A glutamate stands out among the mostly nonpolar side chains of the binding site on this target, a thioesterase domain-containing protein. The binder is a helical miniprotein of 75 residues. All structures and binding outcomes here are computational estimates, and none has been measured.

Target sequence: MSEKITGPGAHARRDPVLLLQNIPFAGFLGVRLELAGDELTGHLPFSPHLIGNPMLPALHGGVIGAFMEITAMSQLGWHANFEHMPKPIDVTVQYLRSGKPVDTYARAVVNRVGRTVANVDVSAWQESRHHPIATLQAHFLTG

Starting binder: SKIEEDEKMIQDGKDNINNADGFLEKYKDKLAKVFKESPILKEAAKSVVQASGDLKIFAFQLFLFLLGDFLKANQ

In silico complex, binder last:
Amino acid sequence: MSEKITGPGAHARRDPVLLLQNIPFAGFLGVRLELAGDELTGHLPFSPHLIGNPMLPALHGGVIGAFMEITAMSQLGWHANFEHMPKPIDVTVQYLRSGKPVDTYARAVVNRVGRTVANVDVSAWQESRHHPIATLQAHFLTG
Amino acid sequence: SKIEEDEKMIQDGKDNINNADGFLEKYKDKLAKVFKESPILKEAAKSVVQASGDLKIFAFQLFLFLLGDFLKANQ
Repeated sequence: MSEKITGPGAHARRDPVLLLQNIPFAGFLGVRLELAGDELTGHLPFSPHLIGNPMLPALHGGVIGAFMEITAMSQLGWHANFEHMPKPIDVTVQYLRSGKPVDTYARAVVNRVGRTVANVDVSAWQESRHHPIATLQAHFLTG
Repeated sequence: SKIEEDEKMIQDGKDNINNADGFLEKYKDKLAKVFKESPILKEAAKSVVQASGDLKIFAFQLFLFLLGDFLKANQ
């Protein structure tokens, strides 16, 4: 059950859908965000133009990396209610298994939000969150 | 040859991965013909132009991959 944003003023800051409006590449990839409580789930519907290795076939690694980074930026922006999307300082990606030509999902965990730097971890999966296809660790400028 | 020119263009993009806007301007006439035949490549190029930071690099890498794949398929 997808939770609605409820209550006047409960999230007067912004609607999570608005987080993606200023990331055109998210639109090209087809990234969607689904909110449950205060946790955003990134959703990357499959499309043939996302294939990087047609022999397998497998999703392009850069697509998966970008999808996870977008999910992290969105969760951090929702968590901290920033006026603009945070900028990454560093990003480390670990590709654990090939992405199949099916939908991909991601969740970010905001570990720490300091005055100027935040730390975020992301896992991406296709079948089970317990068996991710990739992970990302990043630090973002928050100030 | 045409194939060699296409391969050189793709390699030029890879060698200049941090200058996507320069690439798009340098090859604009050739790319205009490509974009007539591939709306997906046209949209990919738009997302590259409008992106910034690390996402611009990811977008350009994907663009070059799709462009290379398109050019091979049309030989």

Helix 3 of the binder lies against target P24, F25 and F28. Helix 4 runs from the glutamate, target E69, past target A66 and V63 to H60 and G52. Each step makes one or more substitutions in the baseline, the best design so far, and is judged against it.

## Step 1: D54F

Relative to the baseline, D54F is predicted to bind about the same. Binder D54, in helix 4, holds a negative charge close to that of target E69. Phenylalanine removes this repulsion and rests on target P88, I89, D90 and V91. The contacts do not explain why no gain follows, and the starting design remains the baseline.

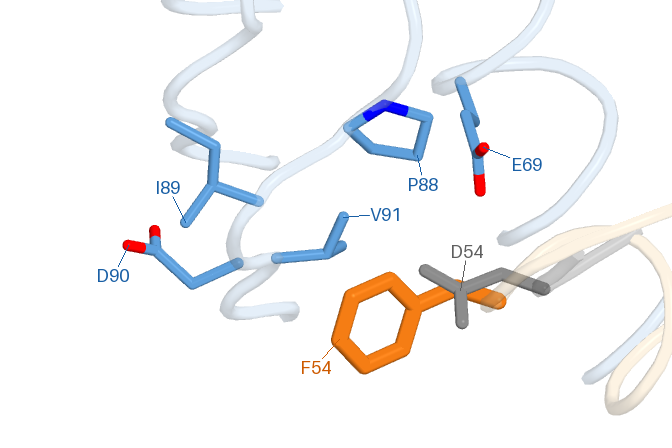
D54F beside target E69, P88, I89, D90 and V91, with the old side chain gray, the new one orange and target residues blue. In every panel, a dashed line is a polar contact in that particular model; the discussion ignores those that don't recur across predictions.

## Step 2: F65Q + L66N

After F65Q + L66N, the binder is expected to bind more loosely. In helix 4, F65 covers target I51, G52 and H60, while L66 grazes target F28 and H49. The variant cannot be placed reliably on the target. Loss of nonpolar surface is a plausible cause, though neither substitution can be singled out, and both are dropped.

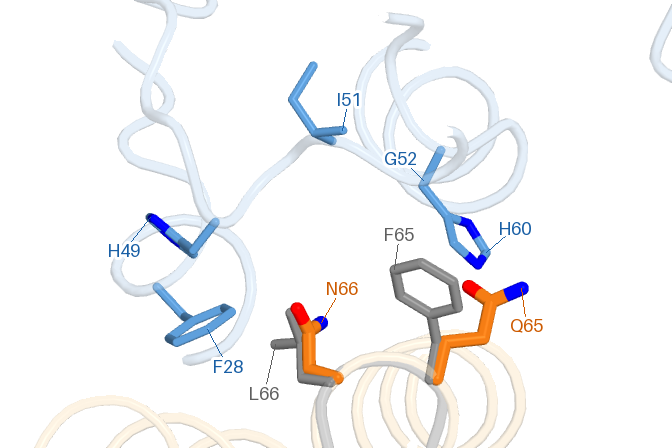
F65Q + L66N laid onto the earlier pose, near target F28, H49, I51, G52 and H60.

## Step 3: E43S

The prediction for E43S is a loss in affinity. Binder E43, in helix 3, lies against target F28, and with serine no dependable pose emerges. Although glutamate is charged at its tip, its methylene groups can cover an aromatic ring, which serine may be too short to do. E43 stays.

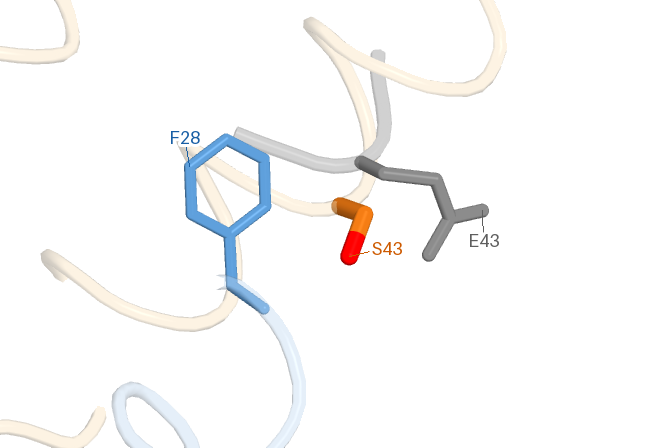
E43S next to target F28.

## Step 4: L55F + L66K

With L55F + L66K, the computed affinity falls sharply. Binder L55 nestles among target A66, E69, I70 and M73, whereas binder L66 only brushes target F28 and H49. The variant has no well-defined bound position. A ring may crowd the space that leucine fills, or lysine may be unwelcome near target F28; the pair is discarded without settling which.

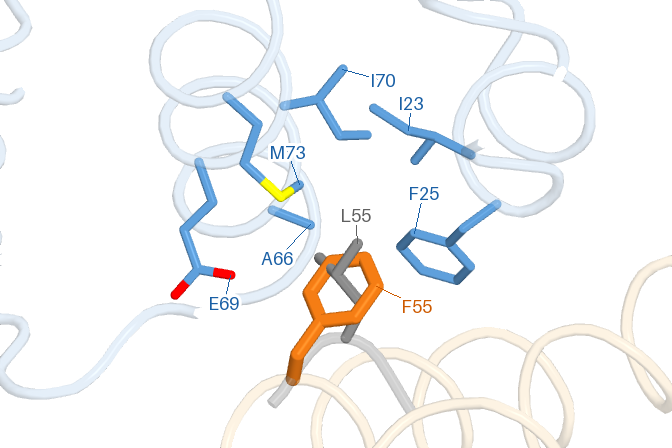
L55F among target I23, F25, A66, E69, I70 and M73.

## Step 5: D54T

The D54T variant is predicted to engage the target far more strongly than the baseline does. Where aspartate sets a like charge beside target E69, threonine forms a hydrogen bond to it and also touches target V91. Next door, binder L55 trades contact with target M73 for F25.

Threonine seems suited to this mixed surface because it carries both a hydroxyl and a methyl group. Removing the charge is probably not the whole explanation, since phenylalanine does that too. D54T enters the baseline.

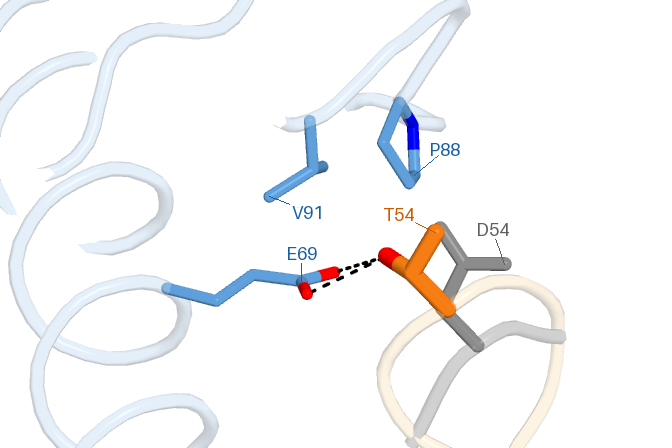
D54T with target E69, P88 and V91.

## Step 6: S47Y + F65T

Compared with the baseline, S47Y + F65T is predicted to bind far worse. In helix 3, tyrosine keeps the serine's contact with target F25 and extends to A66, while binder L55 loses touch with F25. In helix 4, T65 hydrogen-bonds to target H60 but gives up target G52. The tyrosine may wedge the surfaces apart, although the effects are not separated. Neither substitution is kept.

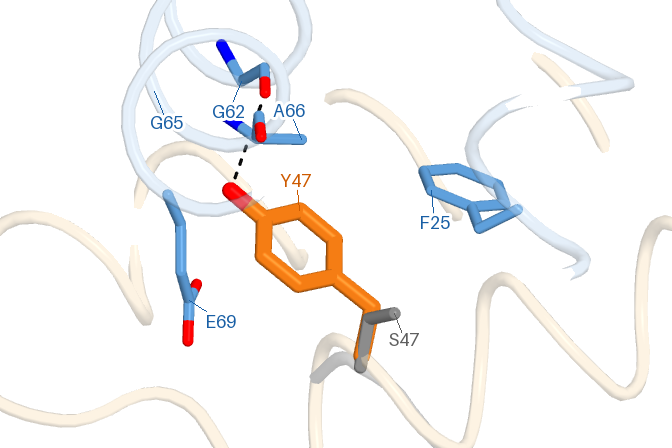
S47Y near target F25, G62, G65, A66 and E69, with the old binder laid onto the new pose.

## Step 7: F58L + A59E

After F58L + A59E, modelled binding is much looser. Binder F58 lies over target G62, G65 and A66, whose minimal side chains leave room for a ring, and binder A59 faces target F25. No convincing complex is found for the variant. Leucine may cover the flat patch poorly, or glutamate may force bulk and charge against F25. The baseline stands.

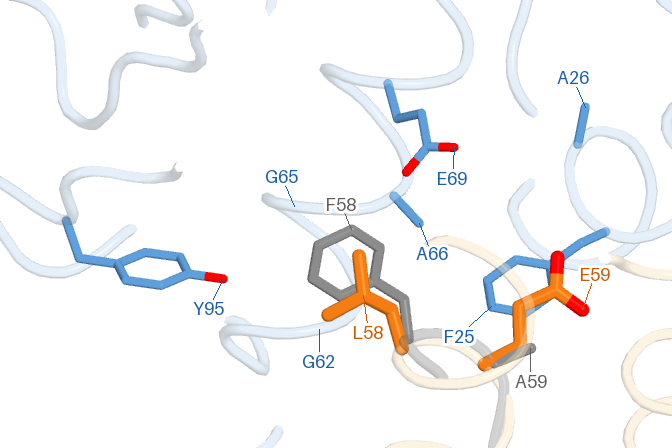
F58L + A59E laid onto the earlier pose, with target residues including F25, G62, G65 and A66.

## Step 8: A44L

For A44L, the expected result is a gain in affinity. Alanine at this helix 3 position reaches only target F28, but leucine spans both F25 and F28. Binder L62 and L66 lose their contacts with F28, so the better coverage of the aromatic pair apparently outweighs that cost. A44L joins D54T in the baseline.

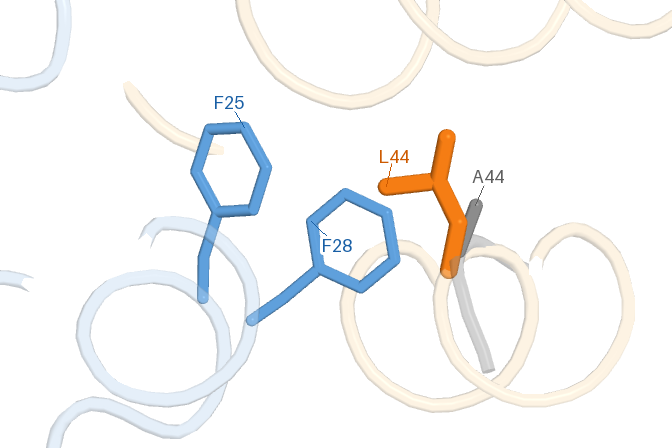
A44L against target F25 and F28.

## Step 9: Q50K + L62F

With Q50K + L62F, predicted affinity stays about where it is. Lysine in helix 3 rests on target P24, as glutamine does. In helix 4, F62 retains the leucine's contacts with target F25, H60 and V63 and adds F28 and L50. A wider footprint need not mean a better design, and the baseline is unchanged.

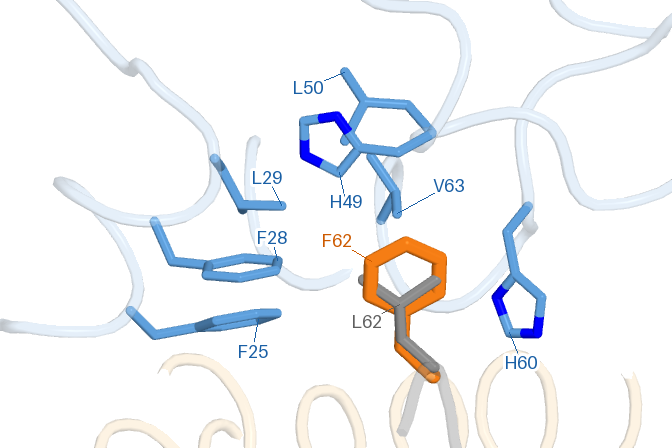
L62F among target residues including F25, F28, L50, H60 and V63.

## Step 10: A59M

The A59M variant is computed to engage the target far less strongly than the baseline does. The methyl group of binder A59 sits directly against target F25, and methionine leaves the binder without a reliable pose. Because methionine is uncharged, size is the likely problem, which would also fit the result for the pair containing A59E. Alanine is retained.

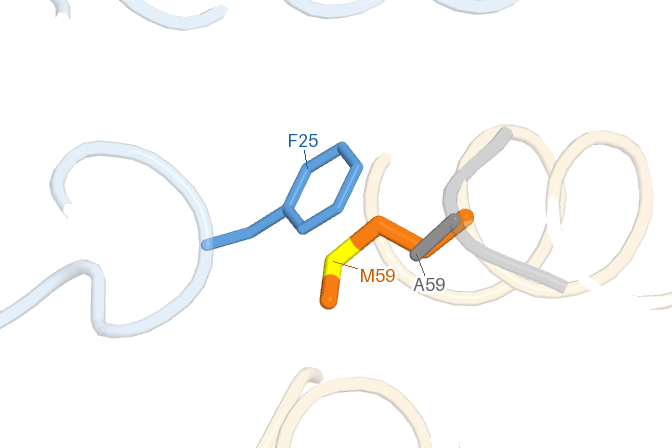
A59M facing target F25.

## Step 11: D69N

Relative to the baseline, D69N is expected to bind about equally well. Neither aspartate nor asparagine at this helix 4 position of the binder makes a persistent contact with the target, so removing the charge appears to matter little here. The substitution is not carried forward from this step.

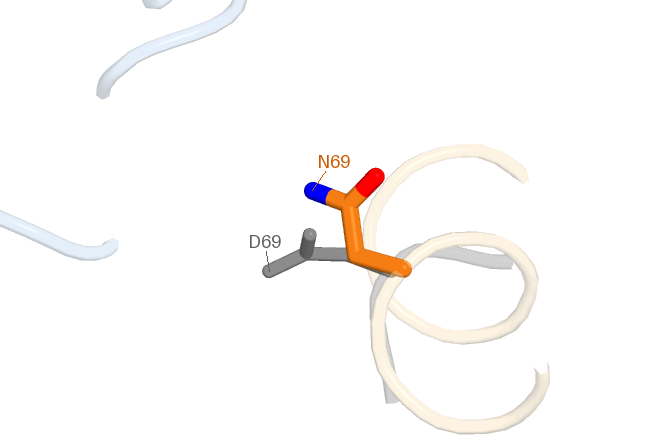
D69N on the binder, with no target residue close enough to be drawn.

## Step 12: E43K

After E43K, the binder is predicted to bind much as before. Lysine lies against target F28 just as glutamate does. Since reversing the charge is tolerated while shortening to serine is costly, the useful feature is probably the long aliphatic stem. The baseline keeps E43.

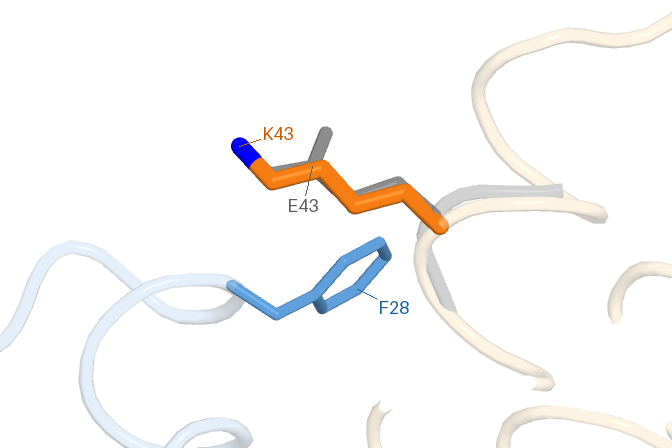
E43K alongside target F28.

## Step 13: Q50K

The prediction for Q50K alone is no real difference in affinity. Both side chains touch target P24, whose nonpolar ring presumably accepts either stem. This also suggests that Q50K and L62F are each roughly neutral in step 9, rather than cancelling each other. Binder Q50 stays.

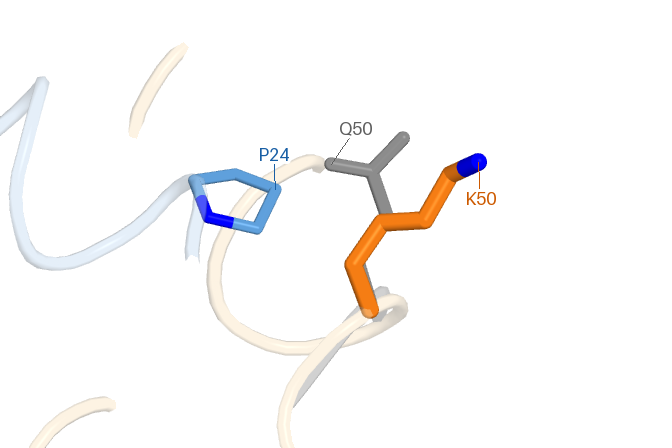
Q50K beside target P24.

## Step 14: F65A + D69N

With F65A + D69N, the computed affinity rises. Binder F65 presses on target G52 and H60, whereas alanine only skims them. Binder N69 now hydrogen-bonds to the backbone of target G52 and rests on target P54. Elsewhere, binder I40 gains contact with target H49, and binder L55 loses target F25.

D69N alone makes no such bond. Binder positions 65 and 69 are a helical turn apart, so removing the ring plausibly lets the amide reach the target backbone. F65A is not tested alone, and the credit belongs to the pair. Both enter the baseline.

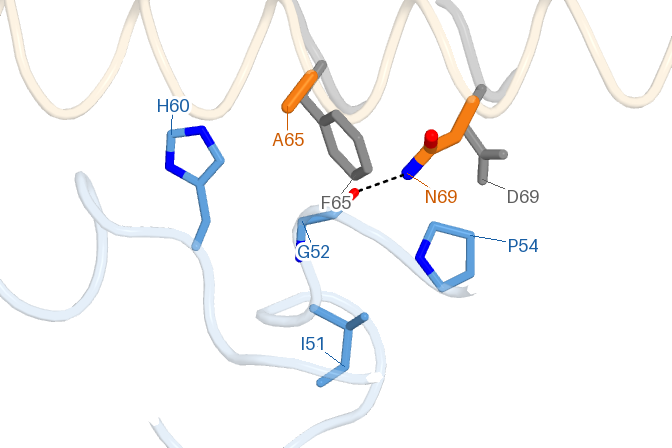
F65A + D69N near target I51, G52, P54 and H60.

## Step 15: L62S

The L62S variant is predicted to hold the target far more weakly than the baseline does. Binder L62 fills the space between target F25, H60 and V63, which serine scarcely reaches. New contacts from binder F58 to target E69 and V93, and from binder A65 to target H60, do not compensate. A gap in the nonpolar center of the interface is the likely cause, and leucine stays.

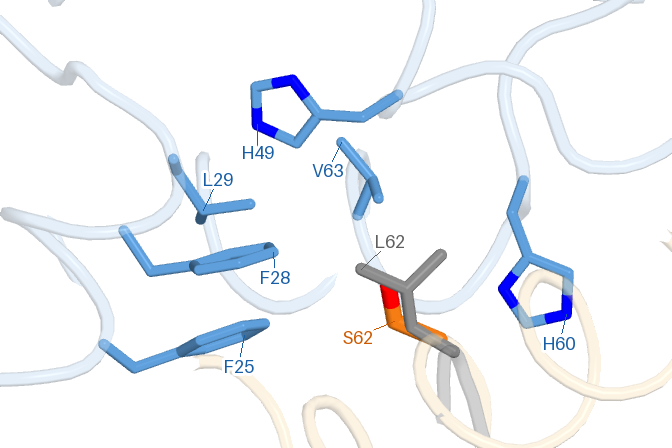
L62S among target F25, F28, L29, H49, H60 and V63.

## Step 16: A65L

Against the baseline, A65L is predicted to bind worse. Leucine restores packing with target G52 and H60, but binder N69 loses both its hydrogen bond to G52 and its contact with target P54. This supports the inference that bulk at binder position 65 keeps the asparagine from the target loop. Alanine is kept.

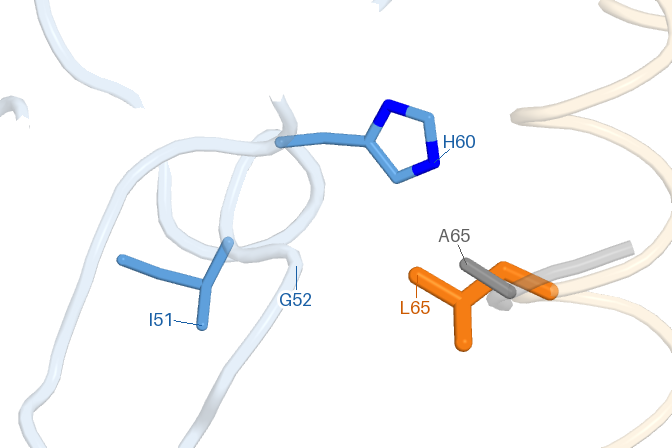
A65L next to target I51, G52 and H60.

## Step 17: T54I

After T54I, the binder is expected to bind more loosely. Isoleucine is branched like threonine and touches target E69, P88, D90 and V91, but it has no hydroxyl to offer E69. The hydrogen bond thus appears to be worth more than the added nonpolar contact, and T54 remains.

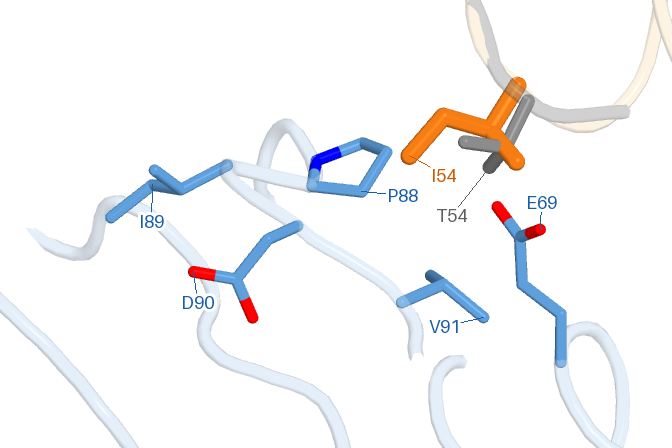
T54I with target E69, P88, I89, D90 and V91.

## Step 18: S47A + L62F

For S47A + L62F, the expected affinity is essentially unchanged. Alanine touches target F25 as serine does, and binder F62 again adds target F28 and L50 to the leucine's contacts. Binder F58 also picks up target E69, V91 and V93. The contacts do not reveal why this extra packing brings no benefit, and neither substitution is adopted.

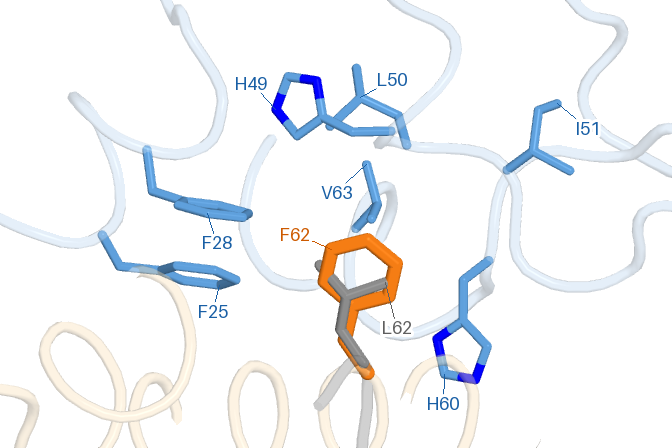
L62F surrounded by target residues including F25, F28, L50, H60 and V63.

## Step 19: L62M

With L62M, the modelled affinity falls. Methionine keeps target F25 and V63 and reaches F28, L29, H49 and L50, but it loses target H60, which both leucine and phenylalanine pack against. That loss, or the cost of ordering a flexible side chain, may account for the result. The baseline keeps L62.

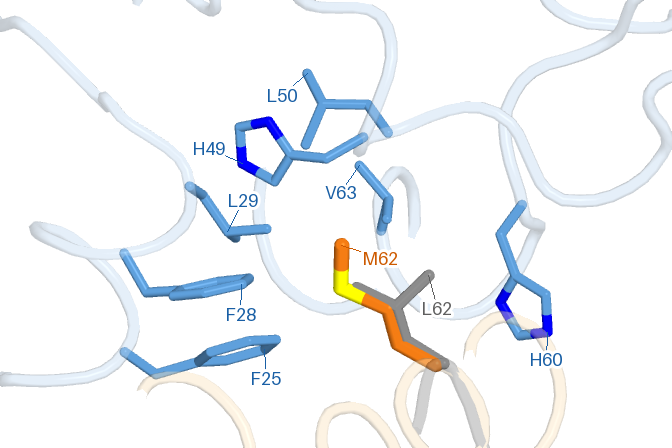
L62M among target F25, F28, L29, H49, L50, H60 and V63.

## The resulting design

The best design of the series is A44L + D54T + F65A + D69N. It has a confidently modelled interface and is predicted to bind far better than the start.

Final binder: SKIEEDEKMIQDGKDNINNADGFLEKYKDKLAKVFKESPILKELAKSVVQASGTLKIFAFQLFLALLGNFLKANQ

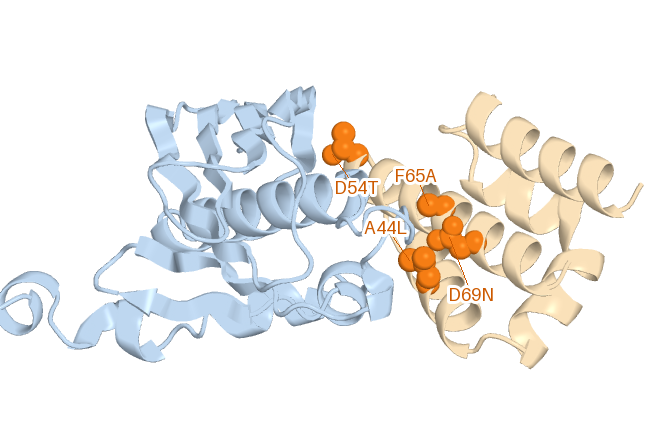
The whole final complex, with the target pale blue, the binder pale orange and side chains that differ from the start as orange spheres.

The predictions favor a closely fitted nonpolar center with a hydrogen bond on either side. On binder helix 3, leucine at 44 covers target F25 and F28, supported by I40 and by a long side chain of either charge at 43. Position 50 accepts glutamine or lysine. On helix 4, L55 meets target A66 and I70, and F58 lies over target G62 and G65, although neither is varied alone. Binder position 62 needs a substantial hydrophobic side chain, with leucine or phenylalanine preferred to methionine and serine strongly disfavored.

For the hydrogen bonds, the predictions favor threonine at binder position 54, facing target E69, and asparagine at binder position 69, facing the backbone of target G52, with alanine at 65 apparently giving it room. The features to avoid in the binder are an acidic or purely nonpolar residue at 54, serine at 43, bulk at 59, bulk at 65 when 69 is asparagine, and possibly a large ring at 47.